Nanobody variants against an HPr domain

The site on this HPr domain-containing protein from Candidatus Omnitrophota poses a mixed chemical problem. Its exposed strands, flanked by a helix, place lysines and acidic residues among valines and isoleucine. A binder has to cover nonpolar surface while leaving nearby charges and backbone groups with either a partner or access to water.

Target sequence: MSKKVIVEVVIKNPQGLHARPAAMFVQIASKYNSNIALQKGEERVNGKSIMGILTLGIEQNAKVVLEADGDDAAEVVTELTQLLTKESME

Starting nanobody: EVQLVESGGGLVQPGGSLRLSCAASGFPIGEYGISWVRQAPGKGLEWIGRIDIFGTTDYNPSLKSLVTISRDNSKNTLYLQMNSLRAEDTATYYCARITAYITGLGRYVYDYWGQGTTVTVSS

Here is the predicted structure of the unmutated complex.
């Protein structure tokens, strides 16, 4: 069964989604089969694309929408949300 | 530790109004979407509405004219204003913290629920 999971997230990571957090995001996203999108305002990018993620310019406290579409959507969203809301980069 | 505590329930006459509160602790209330949900005696859960992290509200169409959801981030509290109450509005009212929306199921996913506050509309 195909399902799309949508999560509204306030970024807690002090570095936002730059450099290392962006690389970690893509690493996690690439482990899953679901199509993944990250949206900030009107800008929407492929969540498996490091260049896409960096293009959004996401800082701490940004409000974003995370979407995953696929059989493992719930799992990838859980792990990515943990990364985005964690107060340290590790 | 995350907690949601509802209050403001009680006995009210038909046609009356009531404002329920949902006090959040352990997280800033503006960082999650939160729903109000109710359960009448012997019935299933009925979604009333929600407020999202952007402050946008969305309501059950059958209840939209009777309820208003608002949020006061400085008090870390969510409110449900109910007007023109009827006997059928007798229920336990819950707030619940949203973690996700699943479009294929048309359902919100919740990780924490309050204990509920009971509203009785006597007719």
């Amino acid at each position: 069964m195909s399902k799309k999971v949508i999560v509204e997230v306030v970024i807690k990571n002090p570095q936002g989604l730059h450099a290392r957090p962006a690389a970690m995001f893509v690493q996690i996203a690439s482990k899953y089969n679901s199509n993944i999108a990250l949206q900030k305002g009107e800008e929407r990018v492929n969540g498996k694309s490091i260049m896409g993620i960096l293009t959004l310019g996401i800082e701490q406290n940004a409000k974003v929408v995370l979407e995953a579409d696929g059989d493992d959507a719930a799992e990838v969203v859980t792990e990515l949300t943990q990364l985005l809301t964690k107060e340290s980069m590790e | 530790e995350v907690q949601l505590v509802e209050s403001g329930g009680g006995l009210v006459q038909p046609g009356g109004s009531l404002r329920l509160s949902c006090a959040a602790s352990g997280f800033p209330i503006g960082e999650y979407g939160i729903s109000w949900v109710r359960q009448a005696p012997g019935k299933g859960l009925e979604w009333i509405g929600r407020i999202d992290i952007f402050g946008t509200t969305d309501y059950n169409p059958s209840l939209k004219s009777l309820v208003t959801i608002s949020r006061d981030n400085s008090k870390n509290t969510l409110y449900l204003q109910m007007n023109s109450l009827r006997a059928e509005d007798t229920a336990t009212y819950y707030c619940a913290r949203i973690t996700a929306y699943i479009t294929g199921l048309g359902r919100y996913v919740y990780d924490y629920w309050g204990q509920g506050t009971t509203v009785t509309v006597s007719s």

All structures and binding effects described here come from computation, and none is measured. Numbering is sequential along each chain and follows no antibody scheme. Every swap is made in the binder, on the best design so far, called the template.

At the start, binder E31 and R50 form salt bridges with target K12 and E8, respectively. CDR2 sits over target E8 and K63, while CDR3 pairs with the strand carrying target K4 and I6.

The first mutant is I53M, in CDR2. The isoleucine rests against target E8, V9 and K63, with backbone hydrogen bonds to E8 and K63. Computed against the template, I53M is strongly negative for binding. The mutant has no reliable pose, so contacts cannot explain the loss. A flexible methionine may fit less well than a compact, branched side chain.

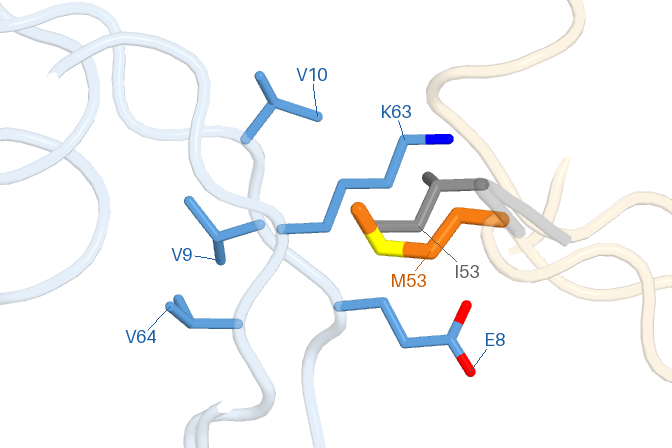
I53M beside target E8, V9, V10, K63 and V64, with the old side chain gray, the new one orange and target residues blue. Each close-up shows one of several predicted models, with close polar atoms joined by dashes; the discussion ignores those that don't recur across predictions.

The binder is altered by F54Y, adding a hydroxyl to a CDR2 ring that lies on target E8, K63 and V65. Its predicted grip is greatly loosened. The complex cannot be modelled with confidence. Possibly the hydroxyl finds neither room nor a hydrogen-bond partner.

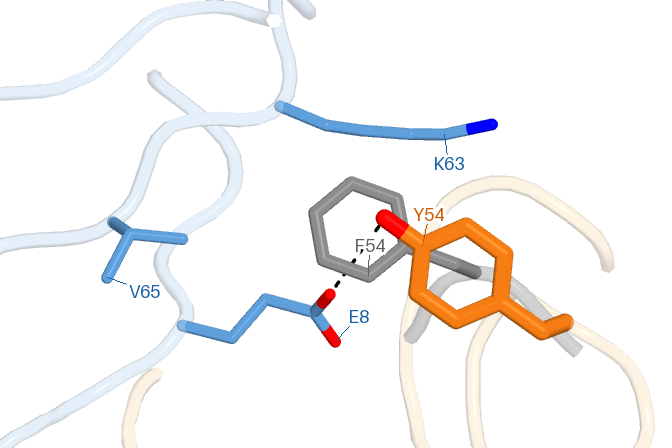
F54Y with target E8, K63 and V65.

F54P replaces the same ring over target E8, K63 and V65 with proline. Once it is made, the binder is expected to hold far more loosely than the template does. No dependable pose emerges. Proline removes the aromatic surface and constrains the backbone, and either could be responsible.

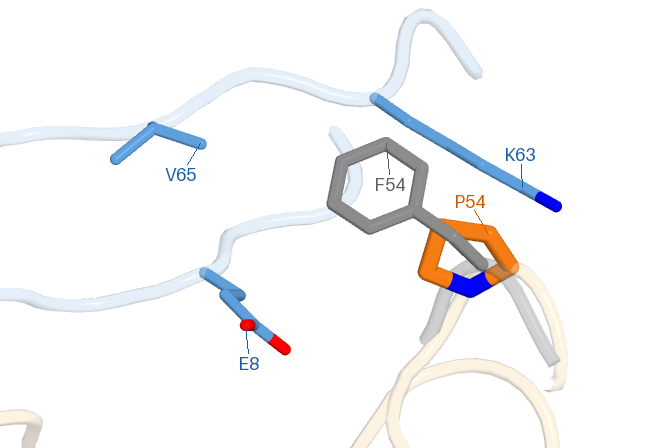
F54P laid onto the template's pose, with target E8, K63 and V65.

T99A and T103N come together in CDR3. T99 grazes target V7, while T103 contacts target K4 and I6 and hydrogen-bonds to the K4 backbone through both its backbone and its side chain. After these swaps, the binder is predicted to bind more loosely. Its placement is uncertain. Asparagine may suit strand pairing less well than a beta-branched residue, but the two effects cannot be separated.

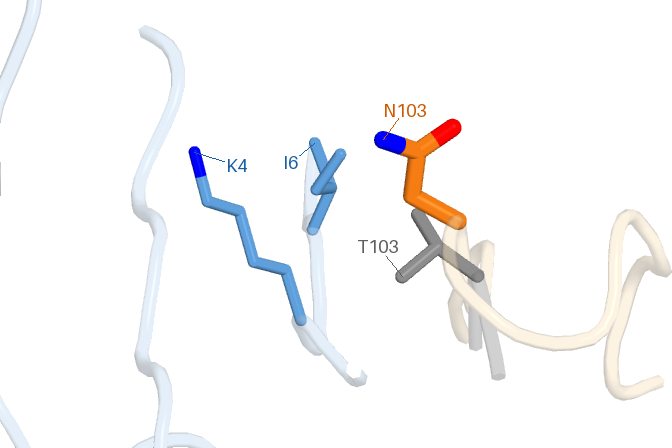
T103N with target K4 and I6.

Y101P changes a CDR3 residue that leans on target I6 and shares a backbone-to-backbone hydrogen bond with it. Following the swap, the modelled complex is much less stable. There is no trustworthy pose to inspect, but proline lacks an amide hydrogen and probably disrupts the strand pairing.

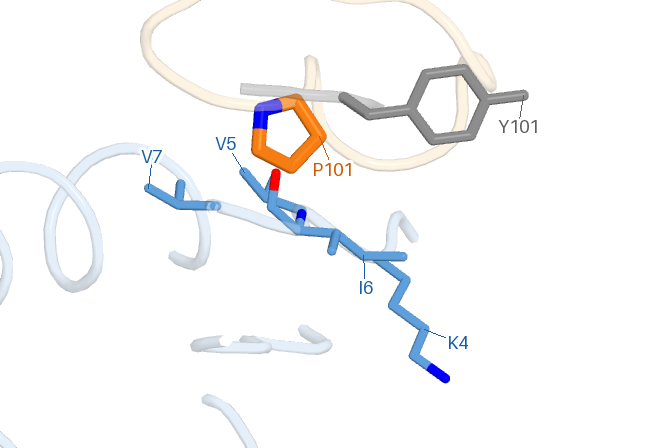
Y101P laid onto the template's pose, with target K4, V5, I6 and V7.

G104E adds a side chain at a CDR3 position with no lasting target contact. Against the template, the computed effect is positive for binding, and this mutant becomes the template. E104 lies along target K3 and K4 and hydrogen-bonds to the K4 backbone. These contacts, with an acid placed near two lysines, seem to outweigh any repulsion from nearby target D69.

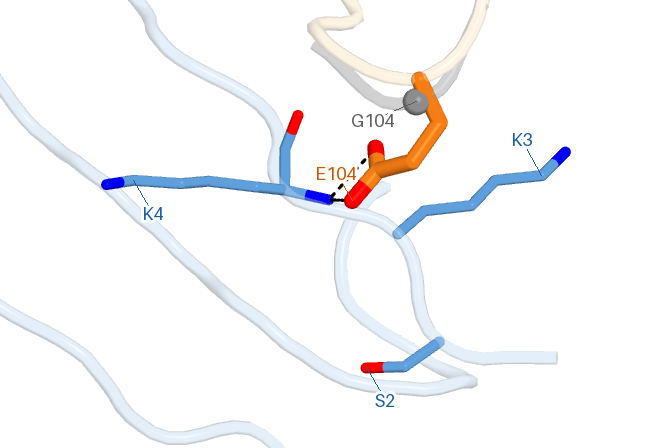
G104E with target S2, K3 and K4.

The binder is next altered by T99F, where threonine only brushes target V7. Its predicted grip is tightened, and the swap is kept. F99 reaches target T78 on the helix, so the larger side chain probably helps by covering surface beyond the reach of threonine.

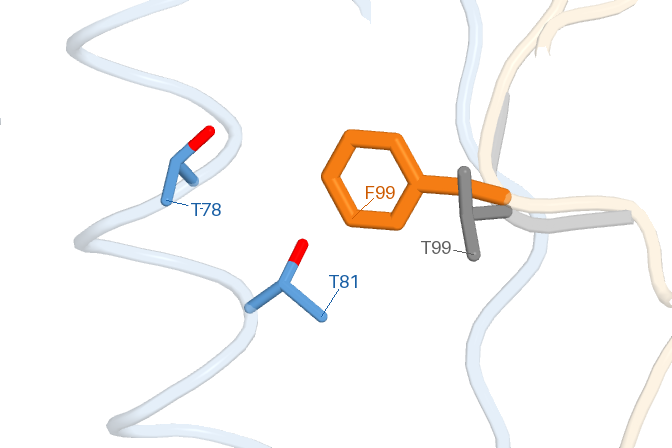
T99F with target T78 and T81.

G30D puts an acid in CDR1, at a glycine with no steady partner on the target. Once it is made, the binder is expected to hold about as tightly as the template does. The aspartate finds no partner either, which likely explains the indifference. The template keeps G30.

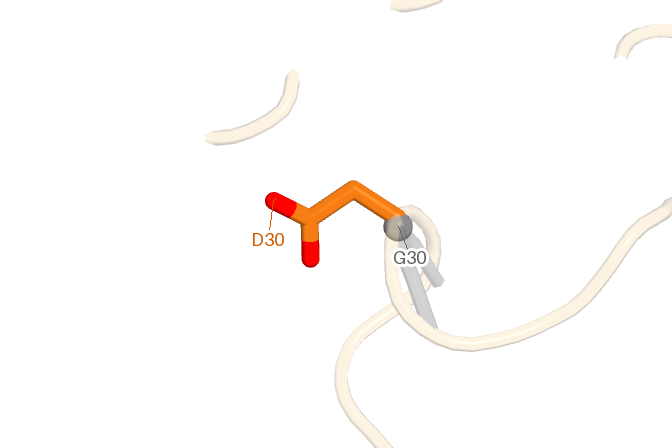
G30D, with no target residue close enough to be drawn.

T103V trades a hydroxyl for a methyl at the threonine that touches target K4 and I6 and bonds to the K4 backbone. After the swap, the binder is predicted to bind more tightly, and V103 is carried forward. The side-chain hydrogen bond is gone, but the backbone pairing and packing remain. Valine keeps the branched shape and presumably makes a better nonpolar neighbour for target I6.

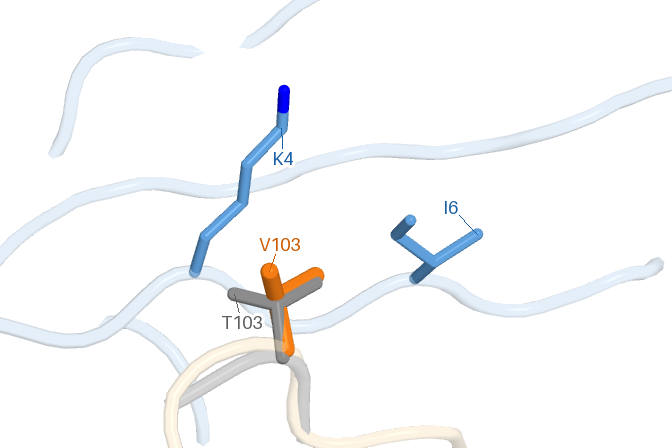
T103V with target K4 and I6.

D52S and L105E are made together. D52 in CDR2 sits near the like charge of target E8, and L105 in CDR3 has no persistent contact. Following the swaps, the modelled complex is more stable, and both enter the template. S52 only skims target E8, while E105 forms a salt bridge with target K3. The I53 backbone bond and F54 packing with target E8, which had lapsed in the preceding template, return. Relief of repulsion and the new charge pair are both plausible causes, and neither is isolated.

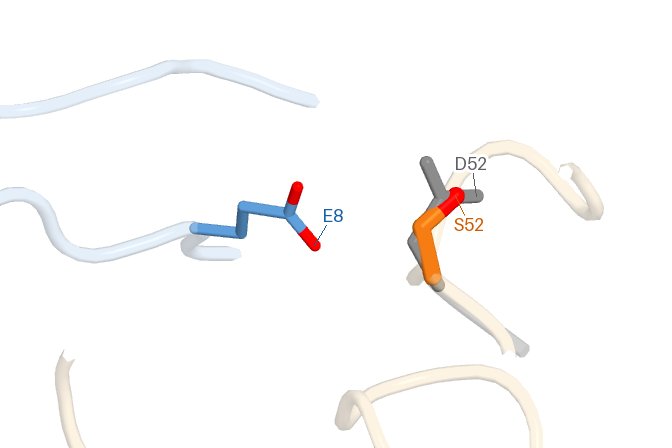
D52S with target E8.

I53L is paired with E105W. I53 now touches target E8, V9, V10 and K63, with backbone bonds to E8 and K63, and E105 pairs with target K3. Computed against the template, the combination is negative for binding. L53 loses the contact with target V10 and the bond to E8, while W105 makes no steady contact. The cost could come from the different branching at 53, the lost salt bridge, or both.

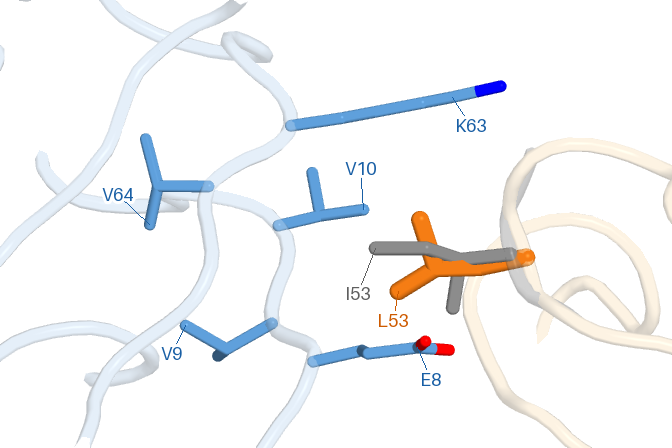
I53L with target E8, V9, V10, K63 and V64.

The binder is altered by S52R, at the serine that lightly touches target E8. Its predicted grip stays about as it was. R52 packs against that glutamate and forms a salt bridge, so the contacts alone do not explain the flat result. Ordering and desolvating arginine may cancel the gain, especially as binder R50 already pairs with the same acid. S52 stays.

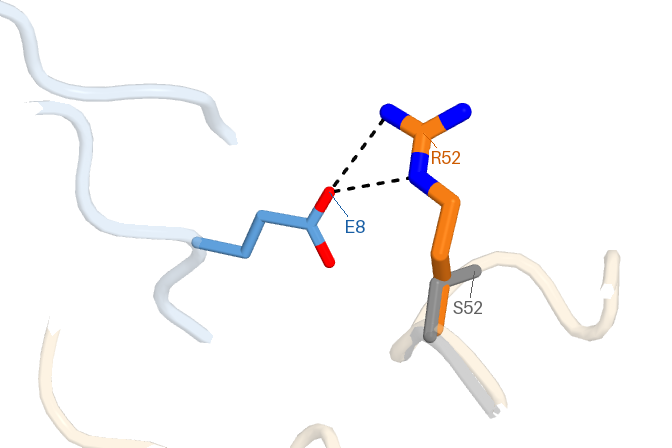
S52R with target E8.

S52K and Y101W change that serine beside target E8 and the tyrosine paired with target I6. Once both are made, the binder is expected to hold more loosely than the template does. K52 touches target E8 without a salt bridge, and W101 keeps the backbone bond and packing with target I6. These contacts offer no clear cause, and either swap could be responsible.

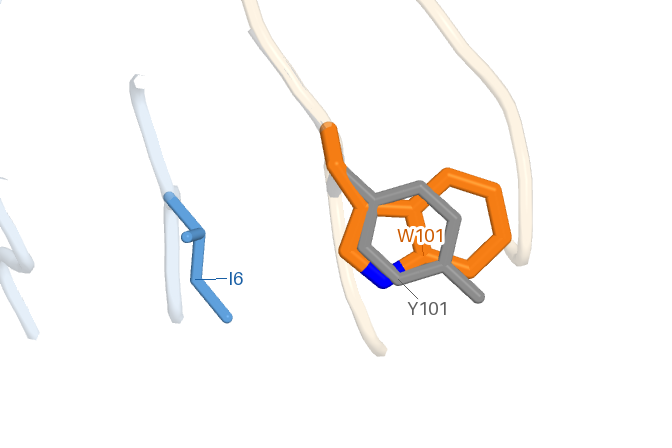
Y101W with target I6.

F54E puts an acid in place of the ring covering target E8, K63 and V65. After the swap, the binder is predicted to bind more loosely. E54 retains only the contact with target K63, and neighbouring I53 loses its packing against target V9. Reduced nonpolar coverage is a likely reason, perhaps compounded by a negative charge near target E8.

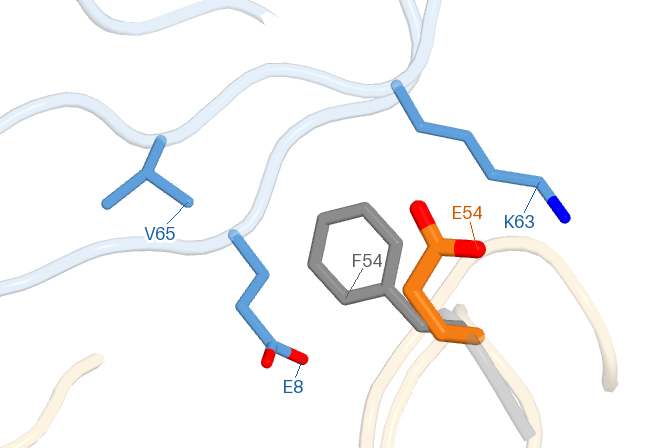
F54E with target E8, K63 and V65.

G106K adds a positive charge at a CDR3 glycine that has no regular contact with the target. Following the swap, the modelled complex is about equally stable. The lysine also engages nothing consistently and probably stays in solvent. The template is unchanged.

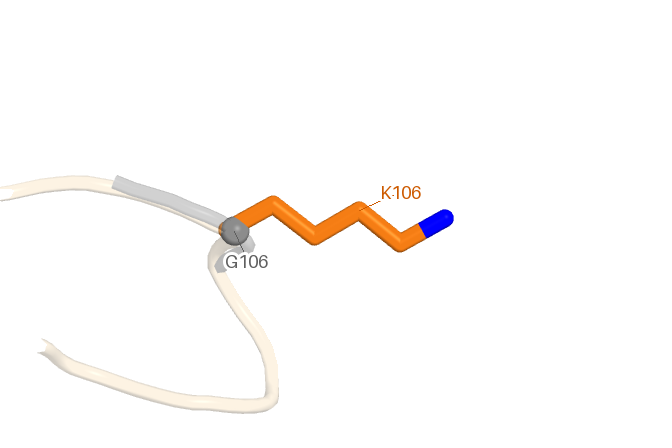
G106K, with no target residue close enough to be drawn.

F54S shrinks the side chain spanning target E8, K63 and V65 to a small polar one. Against the template, the computed effect is strongly negative for binding. S54 just grazes target K63. Together with the tyrosine, proline and glutamate mutants, this suggests that the patch needs both the size and the nonpolar character of phenylalanine.

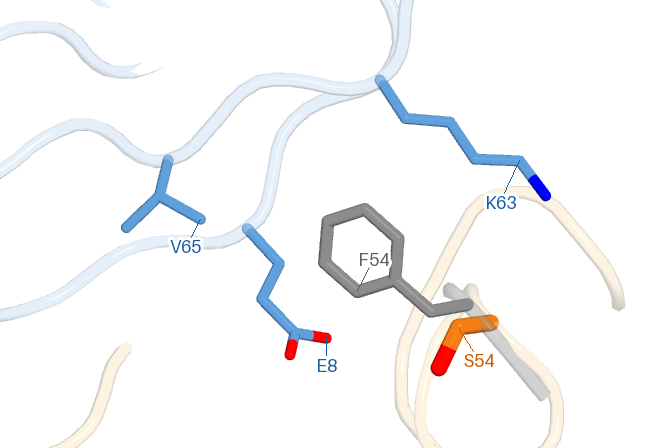
F54S with target E8, K63 and V65.

The binder is altered by F99G and E105W. In this template, F99 lies across target V77, T78 and T81, and E105 forms its salt bridge with target K3. The predicted grip is greatly loosened. G99 scarcely reaches target V7, and W105 has no stable partner. Losing the helix contact probably matters, although the salt bridge disappears too and E105W is never tested alone.

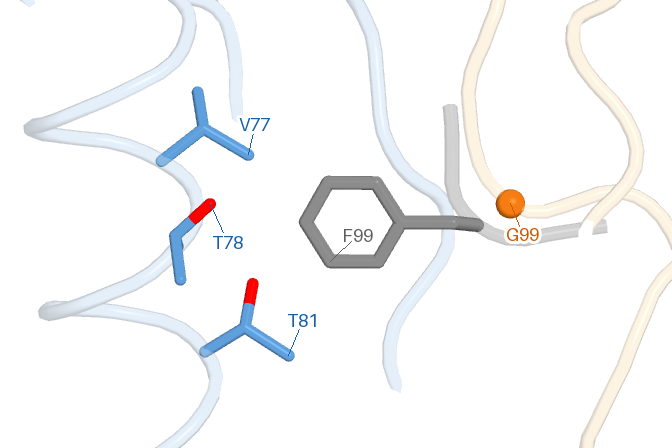
F99G with target V77, T78 and T81.

The best design overall carries D52S, T99F, T103V, G104E and L105E. It is predicted to bind far better than the starting nanobody, and its interface is modelled with confidence.

Final nanobody: EVQLVESGGGLVQPGGSLRLSCAASGFPIGEYGISWVRQAPGKGLEWIGRISIFGTTDYNPSLKSLVTISRDNSKNTLYLQMNSLRAEDTATYYCARIFAYIVEEGRYVYDYWGQGTTVTVSS

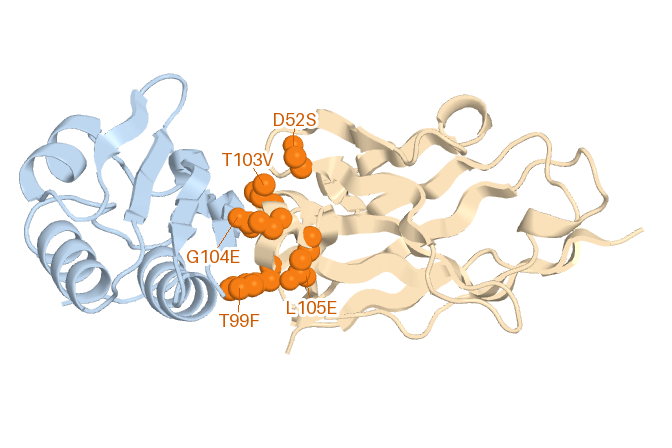
The whole final complex, with the target pale blue, the binder pale orange and side chains that differ from the start as orange spheres.

The predictions favor a binder whose CDR3 pairs backbone to backbone with target I6 and K4, through Y101 and a nonpolar, beta-branched residue at 103. Around that pairing, they favor a large aromatic side chain at 99 to reach the helix, and glutamates at 104 and 105 beside the target's K3 and K4, although the evidence for 105 comes only from double mutants. In CDR2 they favor isoleucine at 53 and phenylalanine at 54, with serine sufficient at 52. Binder E31 and R50 keep their salt bridges in the final model, but neither is varied.

The same predictions argue against proline in the paired strand, polar or small replacements for F54, methionine at 53 and, more tentatively, an acid at 52 facing target E8. Charges added where they find no partner, as at 30 and 106, bring no expected gain.